# Changing a minibinder against the bacterial histone acetyltransferase HPA2/related acetyltransferase

Target sequence: MNIDVIDYDSQYAEAVADLFHGAVHGVDSQMYTPAQKEAWAPTPPDYDRWKARLDVKKPFLALSNGRLLGFIELEADGHIDCLYTHVKCQRRGVATQLYQRLEREATDAGMTRLYVEASRAARPFFESKGFVTTQLNEIQRNGQILVNFTMEKKLTKR

Starting binder sequence: SAEALANALPELLQFLRQYEHANFGKSTRDEVIAILEVQKFVTNPAISDEAKKDFIREALEKYPDISPELKAALEAVLAQ

Computed backbone of the complex, before any changes:
């Protein structure tokens, strides 16, 4: 599969919203209940609010043959806000290519640390990239309580 | 004090992230934009704490119809 990682383009705003919704609702129900999934990703997506969010966040996008496969967001303090991949493309290197693009951007910007609030499902991925868990968190989203984990990685300047 | 402001900014950032999550799909368009623009400045280490405070003041002026809870959180930082 040929994957291109590009800068955000607003033509993909609805595709990003749909990909996020599909990824959240595609998580194993033994990990998250249907109520937790709906609270995290309300149905249908609010495309106007998503577009407003993405025009500020400007995530990196992973594409193949014009089709959105995933997105990732880096904030100026080294925060990884979102990393989501298409449910049919899980474990196909999309997340790794997005992360590698983000880490290069962070290194080039002189950041010394990356951090993320990872779901239980996402922890093995970030562990494989050298992140370590520092805190367990409980968050409320639309009346549901979900657990995530703060994970950190030190960056070496080049 | 400078110390009080330096402590208040990370607390505001945590509040804004939690607020966005708690109200995802329910916040107004202006609230979404206000939250994200403030986060963008607060997370930028190249911007001084006093300059971040000035941006927060400007956001309150630009988005006067945001929720009372969100407004109160921003105003609390300005009081430092």
């Amino acid at each position: 599969m040929n994957i291109d990682v590009i800068d955000y383009d607003s033509q993909y705003a609805e595709a990003v919203a749909d990909l996020f919704h599909g990824a959240v609702h595609g998580v194993d129900s033994q990990m998250y209940t249907p109520a937790q999934k709906e609270a995290w990703a309300p149905t249908p997506p609010d495309y106007d609010r998503w577009k407003a969010r993405l025009d500020v966040k400007k995530p990196f996008l992973a594409l193949s043959n014009g089709r959105l496969l995933g997105f990732i967001e880096l904030e100026a303090d080294g925060h990884i806000d979102c990393l989501y991949t298409h449910v049919k493309c899980q474990r196909r290197g999309v997340a790794t290519q997005l992360y590698q693009r983000l880490e290069r951007e962070a290194t080039d910007a002189g950041m010394t640390r990356l951090y993320v609030e990872a779901s239980r499902a996402a922890r093995p991925f970030f562990e494989s990239k050298g992140f370590v868990t520092t805190q367990l968190n409980e968050i409320q989203r639309n009346g549901q309580i979900l657990v995530n984990f703060t994970m950190e990685k030190k960056l070496t300047k080049r | 004090s400078a110390e009080a402001l330096a402590n208040a900014l990370p607390e505001l950032l945590q509040f804004l992230r939690q607020y966005e999550h708690a109200n995802f799909g329910k916040s107004t368009r202006d609230e979404v934009i206000a939250i994200l623009e403030v986060q963008k400045f607060v997370t930028n280490p190249a911007i001084s704490d006093e300059a971040k405070k000035d941006f927060i003041r400007e956001a309150l002026e630009k988005y006067p119809d945001i929720s009372p809870e969100l407004k109160a959180a921003l105003e609390a930082v300005l009081a430092q």

All structures and effects described here come from computation, and none from experiment.

## Step 1: L36V

Binder Leu36, in helix 2, rests against target Arg53, Val56 and Lys57. What happens when it becomes valine?

Prediction: Predicted binding is much stronger, and this design becomes the parent sequence. Val36 keeps the same partners, while binder Glu37 now touches target Val56 and binder Lys40 hydrogen-bonds to its backbone. The shorter side chain may let the helix settle closer.

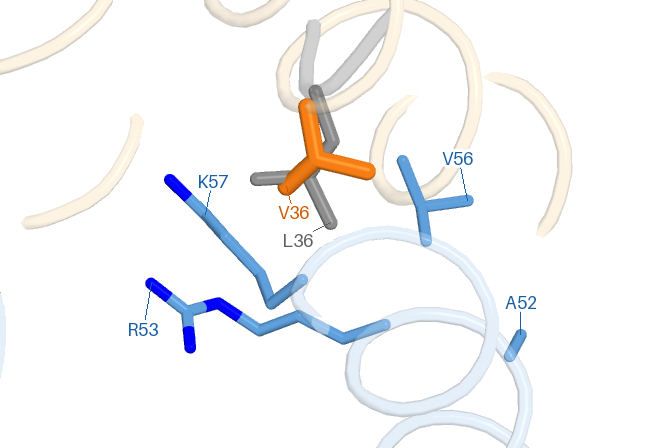
L36V near target Ala52, Arg53, Val56 and Lys57, with the old side chain gray, the new one orange and target residues blue. Only one of the repeated predictions is pictured each time, with dashes for its possible hydrogen bonds; the text counts only contacts that most of the models share.

## Step 2: E37Q

Binder Glu37, in helix 2, lies against target Val56. How does its uncharged counterpart, glutamine, fare?

Prediction: The change is predicted to be very damaging. Gln37 still touches Val56, but the binder shifts, separating its His21 from target Trp40 and Ile139, and its Phe24 from target Pro42. The local contact does not explain why.

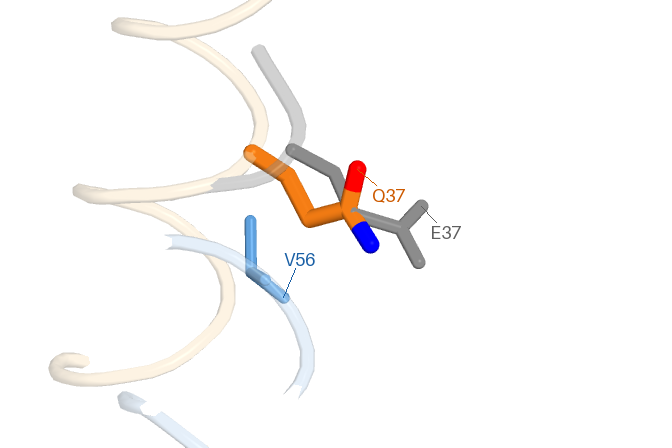
E37Q beside target Val56.

## Step 3: R17A

In binder helix 1, Arg17 forms a salt bridge with target Glu75 and hydrogen bonds with target His79 and Tyr115. What does alanine do here?

Prediction: Predicted binding is far weaker. Ala17 makes no lasting contact, the binder moves, and its Glu20 loses a salt bridge to target Arg53. Arginine's long, charged side chain probably anchors this helix.

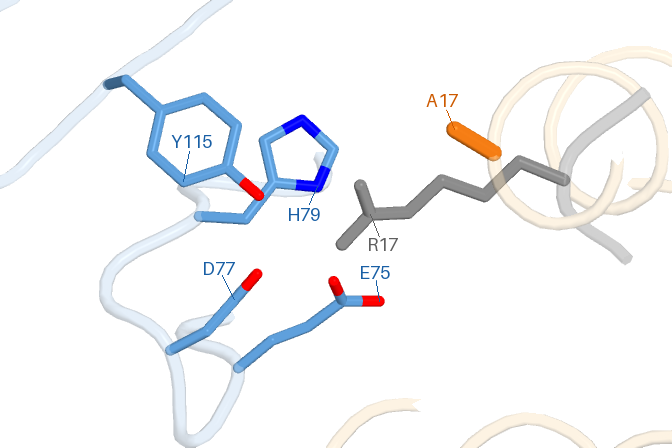
R17A with target Glu75, Asp77, His79 and Tyr115.

## Step 4: E20L + A22G + Q39M

In binder helix 1, Glu20 pairs with target Arg53, and Ala22 grazes target Gln140, Arg141 and Asn142. In helix 2, Gln39 brushes target Lys57 and Glu75. What follows from changing all three?

Prediction: Together they are predicted to be highly damaging. Leu20, Gly22 and Met39 only skim the target, and the binder shifts, its His21 losing target Trp40, Ile139 and Arg141. The missing salt bridge or glycine's flexibility could contribute, but neither is isolated.

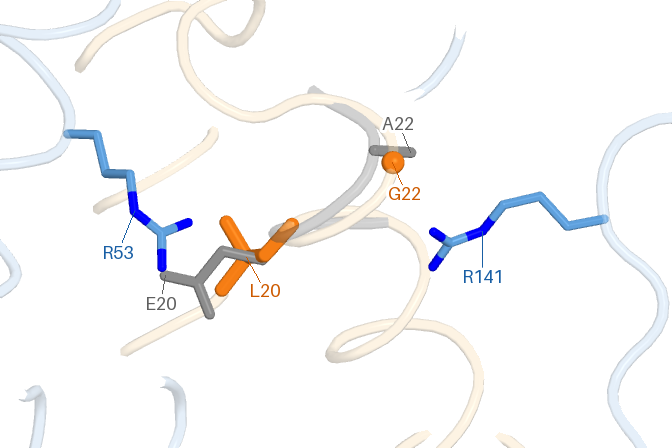
E20L + A22G with target Arg53 and Arg141, the old binder overlaid on the new pose.

## Step 5: Q39K

Binder Gln39 lies just within reach of target Lys57 and Glu75. What if it alone changes, to positively charged lysine?

Prediction: Lysine is predicted to be tolerated, without gain, so the parent sequence stays. Lys39 forms salt bridges with target Glu75 and Asp81 but sits near positive Lys57. The binder shifts and its Arg17 loses Glu75, so gains and losses may cancel.

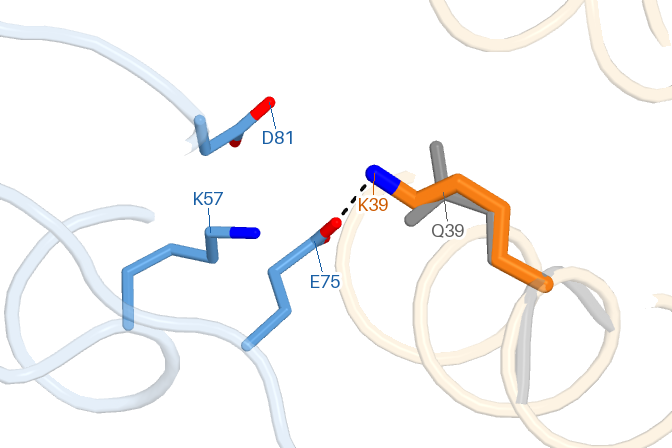
Q39K with target Lys57, Glu75 and Asp81, the old binder overlaid on the new pose.

## Step 6: Q39F

How does an aromatic ring do in place of binder Gln39, beside target Lys57 and Glu75?

Prediction: Predicted binding is much weaker. The binder cannot be placed reliably, so its new contacts are unknown. A bulky, nonpolar ring may suit these charged surroundings poorly.

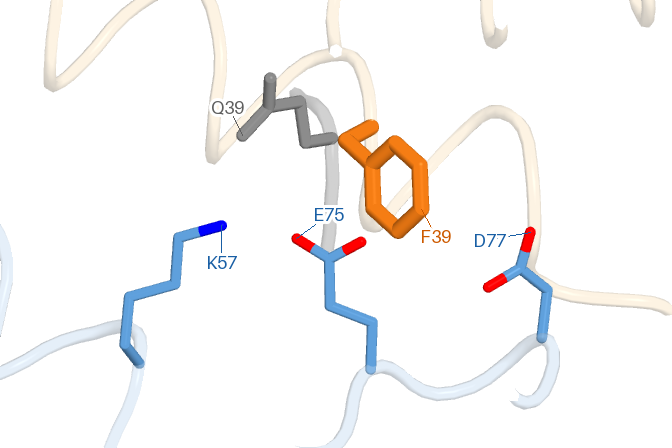
Q39F with target Lys57, Glu75 and Asp77.

## Step 7: T43S

At the end of binder helix 2, Thr43 touches target Asp77, and their backbones share a hydrogen bond. What comes of removing its methyl group?

Prediction: Serine is predicted to be advantageous and joins the parent sequence. Ser43 keeps both interactions, while binder His21 and Phe24 lose contacts with target Arg141, and Phe24 also leaves target Pro42. These contacts do not explain the gain.

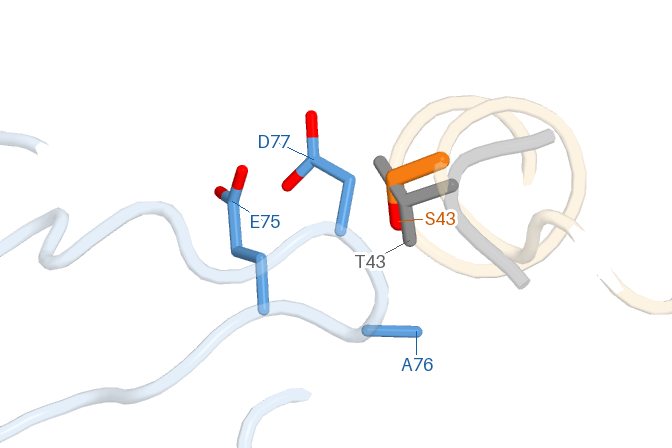
T43S beside target Glu75, Ala76 and Asp77.

## Step 8: E20H

Binder Glu20 forms a salt bridge with target Arg53 but lies near the target's negative Asp81. How does histidine compare?

Prediction: With histidine, predicted binding is far weaker. His20 hydrogen-bonds to Arg53 and touches target Lys57, but the binder moves and its Arg17 loses the salt bridge to target Glu75. As step 4 also suggests, a negative charge here may hold the binder in register.

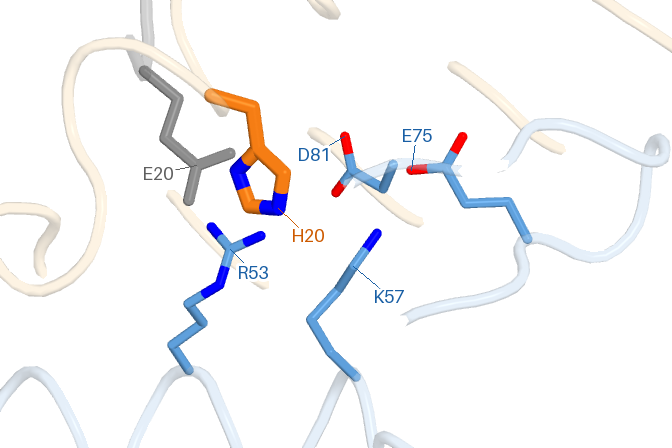
E20H with target Arg53, Lys57, Glu75 and Asp81.

## Step 9: V32Y

Val32, in binder helix 2, nestles against target Arg49 and Arg53. What is the effect of the larger tyrosine?

Prediction: It is predicted to be very damaging. Tyr32 touches and hydrogen-bonds to Arg53 but gives up Arg49, and binder Glu37 leaves target Val56. The ring may prop the helix away from the surface.

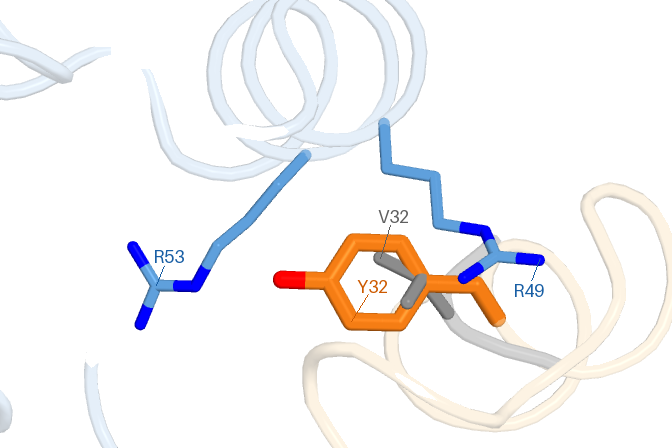
V32Y with target Arg49 and Arg53.

## Step 10: A22E + Q39K + K40Q

Binder Ala22 now has no regular partner, Gln39 grazes target Lys57 and Glu75, and binder Lys40 hydrogen-bonds to the backbone of target Val56. What does this redistribution of charge do?

Prediction: Predicted binding is stronger, and all three changes enter the parent sequence. Glu22 has no lasting contact, and Gln40 only brushes Val56. Lys39 bridges to target Glu75 and Asp81, despite the target's nearby Arg53 and Lys57, and binder Arg29 gains a salt bridge with target Asp48. These pairings may help, but Q39K alone was neutral in step 5, so no single change can be credited.

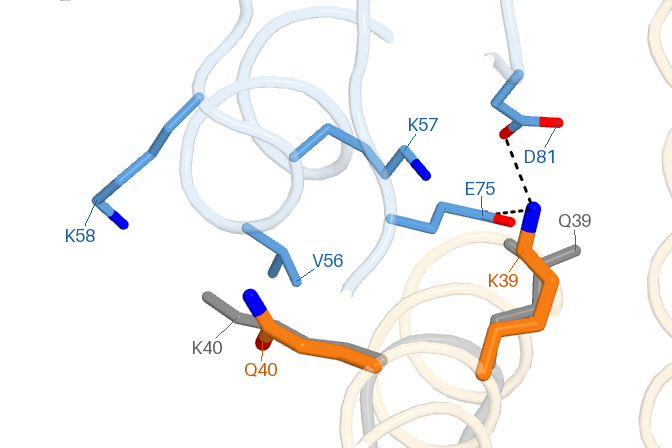
Q39K + K40Q with target Val56, Lys57, Lys58, Glu75 and Asp81.

## Step 11: E37A

Binder Glu37 still leans on target Val56. What if it is shortened to alanine?

Prediction: Much weaker binding is predicted. Ala37 hardly reaches Val56. Lost packing cannot explain both changes at this position, since glutamine kept the contact and also fared badly, so the negative charge may matter.

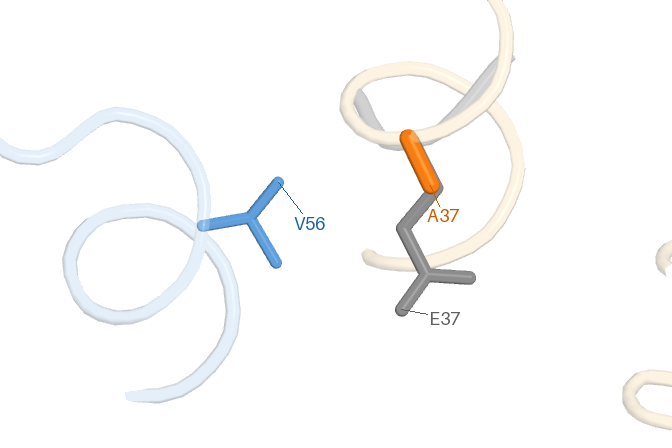
E37A beside target Val56.

## Step 12: F55K

Phe55, in binder helix 3, has no persistent target contact. What happens when lysine replaces it?

Prediction: Predicted binding is about the same, and the change is not kept. Lys55 finds no partner either, which probably explains the indifference.

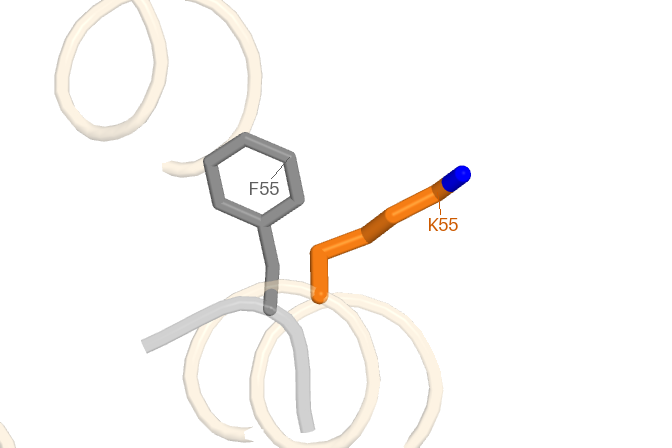
F55K, with no target residue near enough to draw.

## Step 13: S67A

Ser67 sits in a binder loop without a regular target partner. Does removing its hydroxyl matter?

Prediction: Alanine is predicted to be tolerated, and the parent sequence stands. Ala67 also stays off the target. Binder Phe24 loses contact with target Arg53, apparently at little cost.

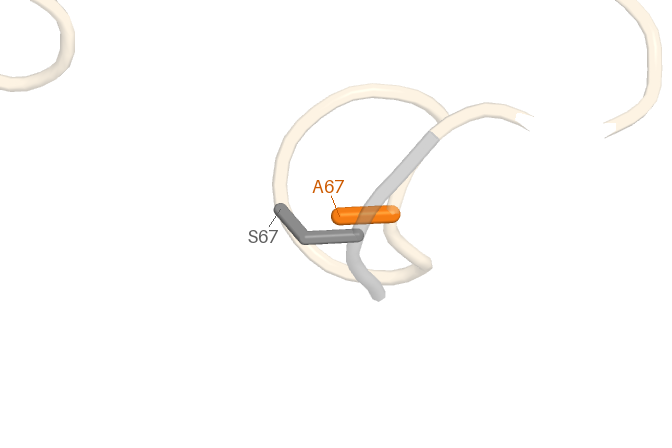
S67A, with no target residue within drawing range.

## Step 14: R17I

Binder Arg17 now pairs with target Glu75 and Asp77 and hydrogen-bonds to target His79 and Tyr115. How does hydrophobic isoleucine fare?

Prediction: The change is predicted to be severely damaging. Ile17 touches target Tyr115 and Glu117, but the polar network is gone, as are the salt bridges from binder Glu20 and Arg29 to target Arg53 and Asp48. Nonpolar packing seems unable to replace arginine's charge and hydrogen bonds.

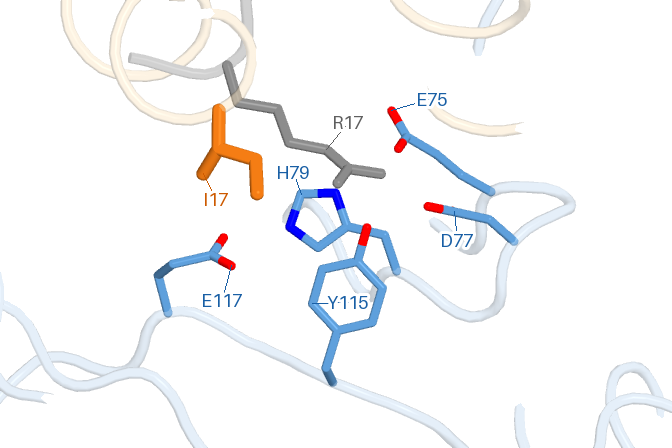
R17I with target Glu75, Asp77, His79, Tyr115 and Glu117.

## Step 15: D54E

Asp54, in binder helix 3, makes no sustained target contact. What does lengthening it to glutamate do?

Prediction: Predicted binding is essentially unchanged, so Asp54 stays. Glu54 keeps the charge and likewise has no partner, so the interface probably feels little difference.

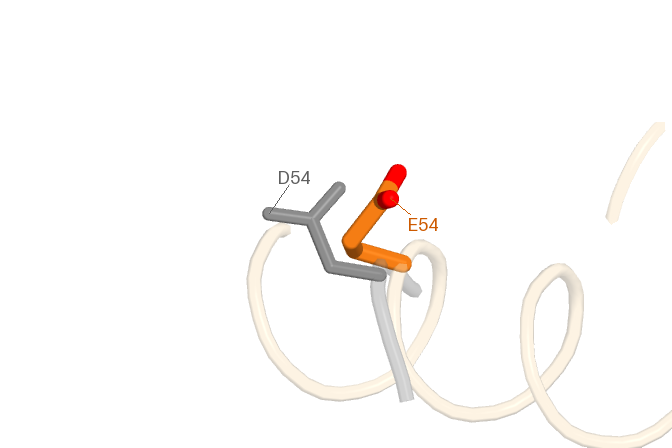
D54E, with no target residue close enough to show.

## Step 16: V36A + K39E + D54E

Binder Val36 touches target Arg53, Val56 and Lys57, binder Lys39 pairs with target Glu75 and Asp81, and binder Asp54 has no partner. What is the combined effect of changing them?

Prediction: Predicted binding is weaker. Ala36 loses Arg53, and Glu39 pairs with Lys57 but faces negative Glu75 and Asp81. Glu54 still has no partner and was neutral alone, pointing to reduced packing, charge repulsion or both.

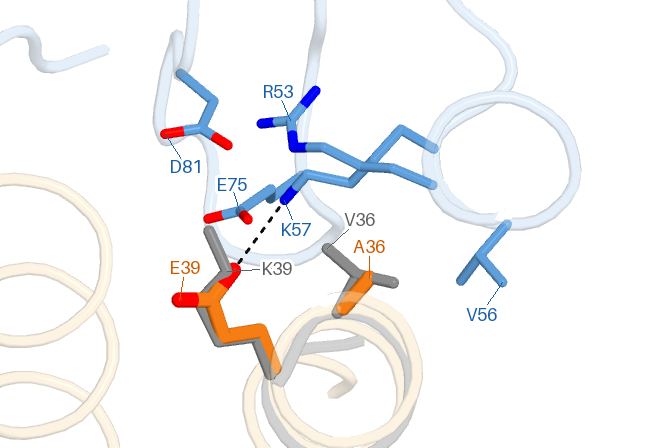
V36A + K39E with target Arg53, Val56, Lys57, Glu75 and Asp81.

## Step 17: G25K

Gly25, in the loop between binder helices 1 and 2, hydrogen-bonds through its backbone to target Arg49. What happens when it becomes lysine?

Prediction: Lysine is predicted to be highly damaging. It keeps the hydrogen bond and touches target Pro42, but binder Phe24 trades its packing against target Phe20 and Arg53 for Arg49. Glycine may allow a loop shape that seats this neighboring ring.

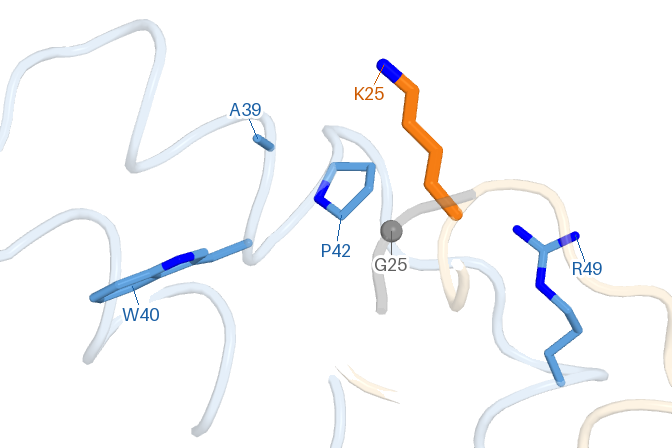
G25K with target Ala39, Trp40, Pro42 and Arg49.

## The resulting design

The best design comes from step 10 and carries A22E + L36V + Q39K + K40Q + T43S. Its predicted binding is much stronger than the starting binder's, and its interface is modelled with confidence.

Final sequence: SAEALANALPELLQFLRQYEHENFGKSTRDEVIAIVEVKQFVSNPAISDEAKKDFIREALEKYPDISPELKAALEAVLAQ

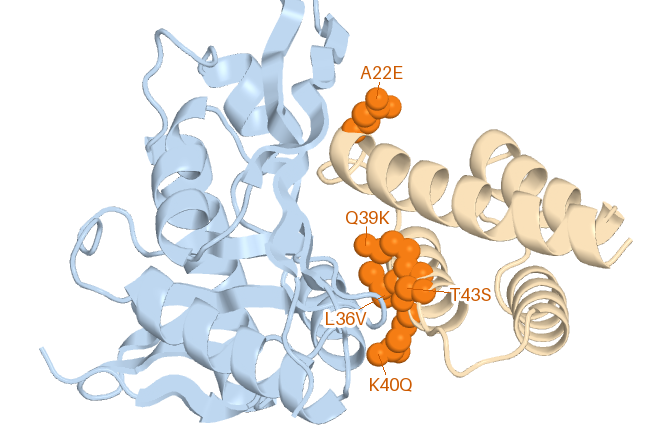
The final complex, with the target pale blue, the binder pale orange and side chains that differ from the start as orange spheres.

## What this target wants from a binder

In binder helix 1, the predictions favor arginine at 17, engaging target Glu75, Asp77, His79 and Tyr115, and glutamate at 20, facing target Arg53. In the following loop they favor glycine at 25. This loop's backbone hydrogen-bonds to target Arg49, while its Phe24, never itself changed, lies against target Phe20, Trp40 and Trp50.

Along helix 2, they favor compact valines at 32 and 36 against the target helix bearing Arg49, Arg53, Val56 and Lys57, with glutamate at 37 and serine at 43. Lysine at 39 complements target Glu75 and Asp81, though a predicted gain appears only in combination. Binder positions 54, 55 and 67 lie off the interface and tolerate the changes tried.

The predictions argue against removing the charges at 17, 20 or 37, placing aromatic bulk at 32 or 39, and putting a long side chain at 25.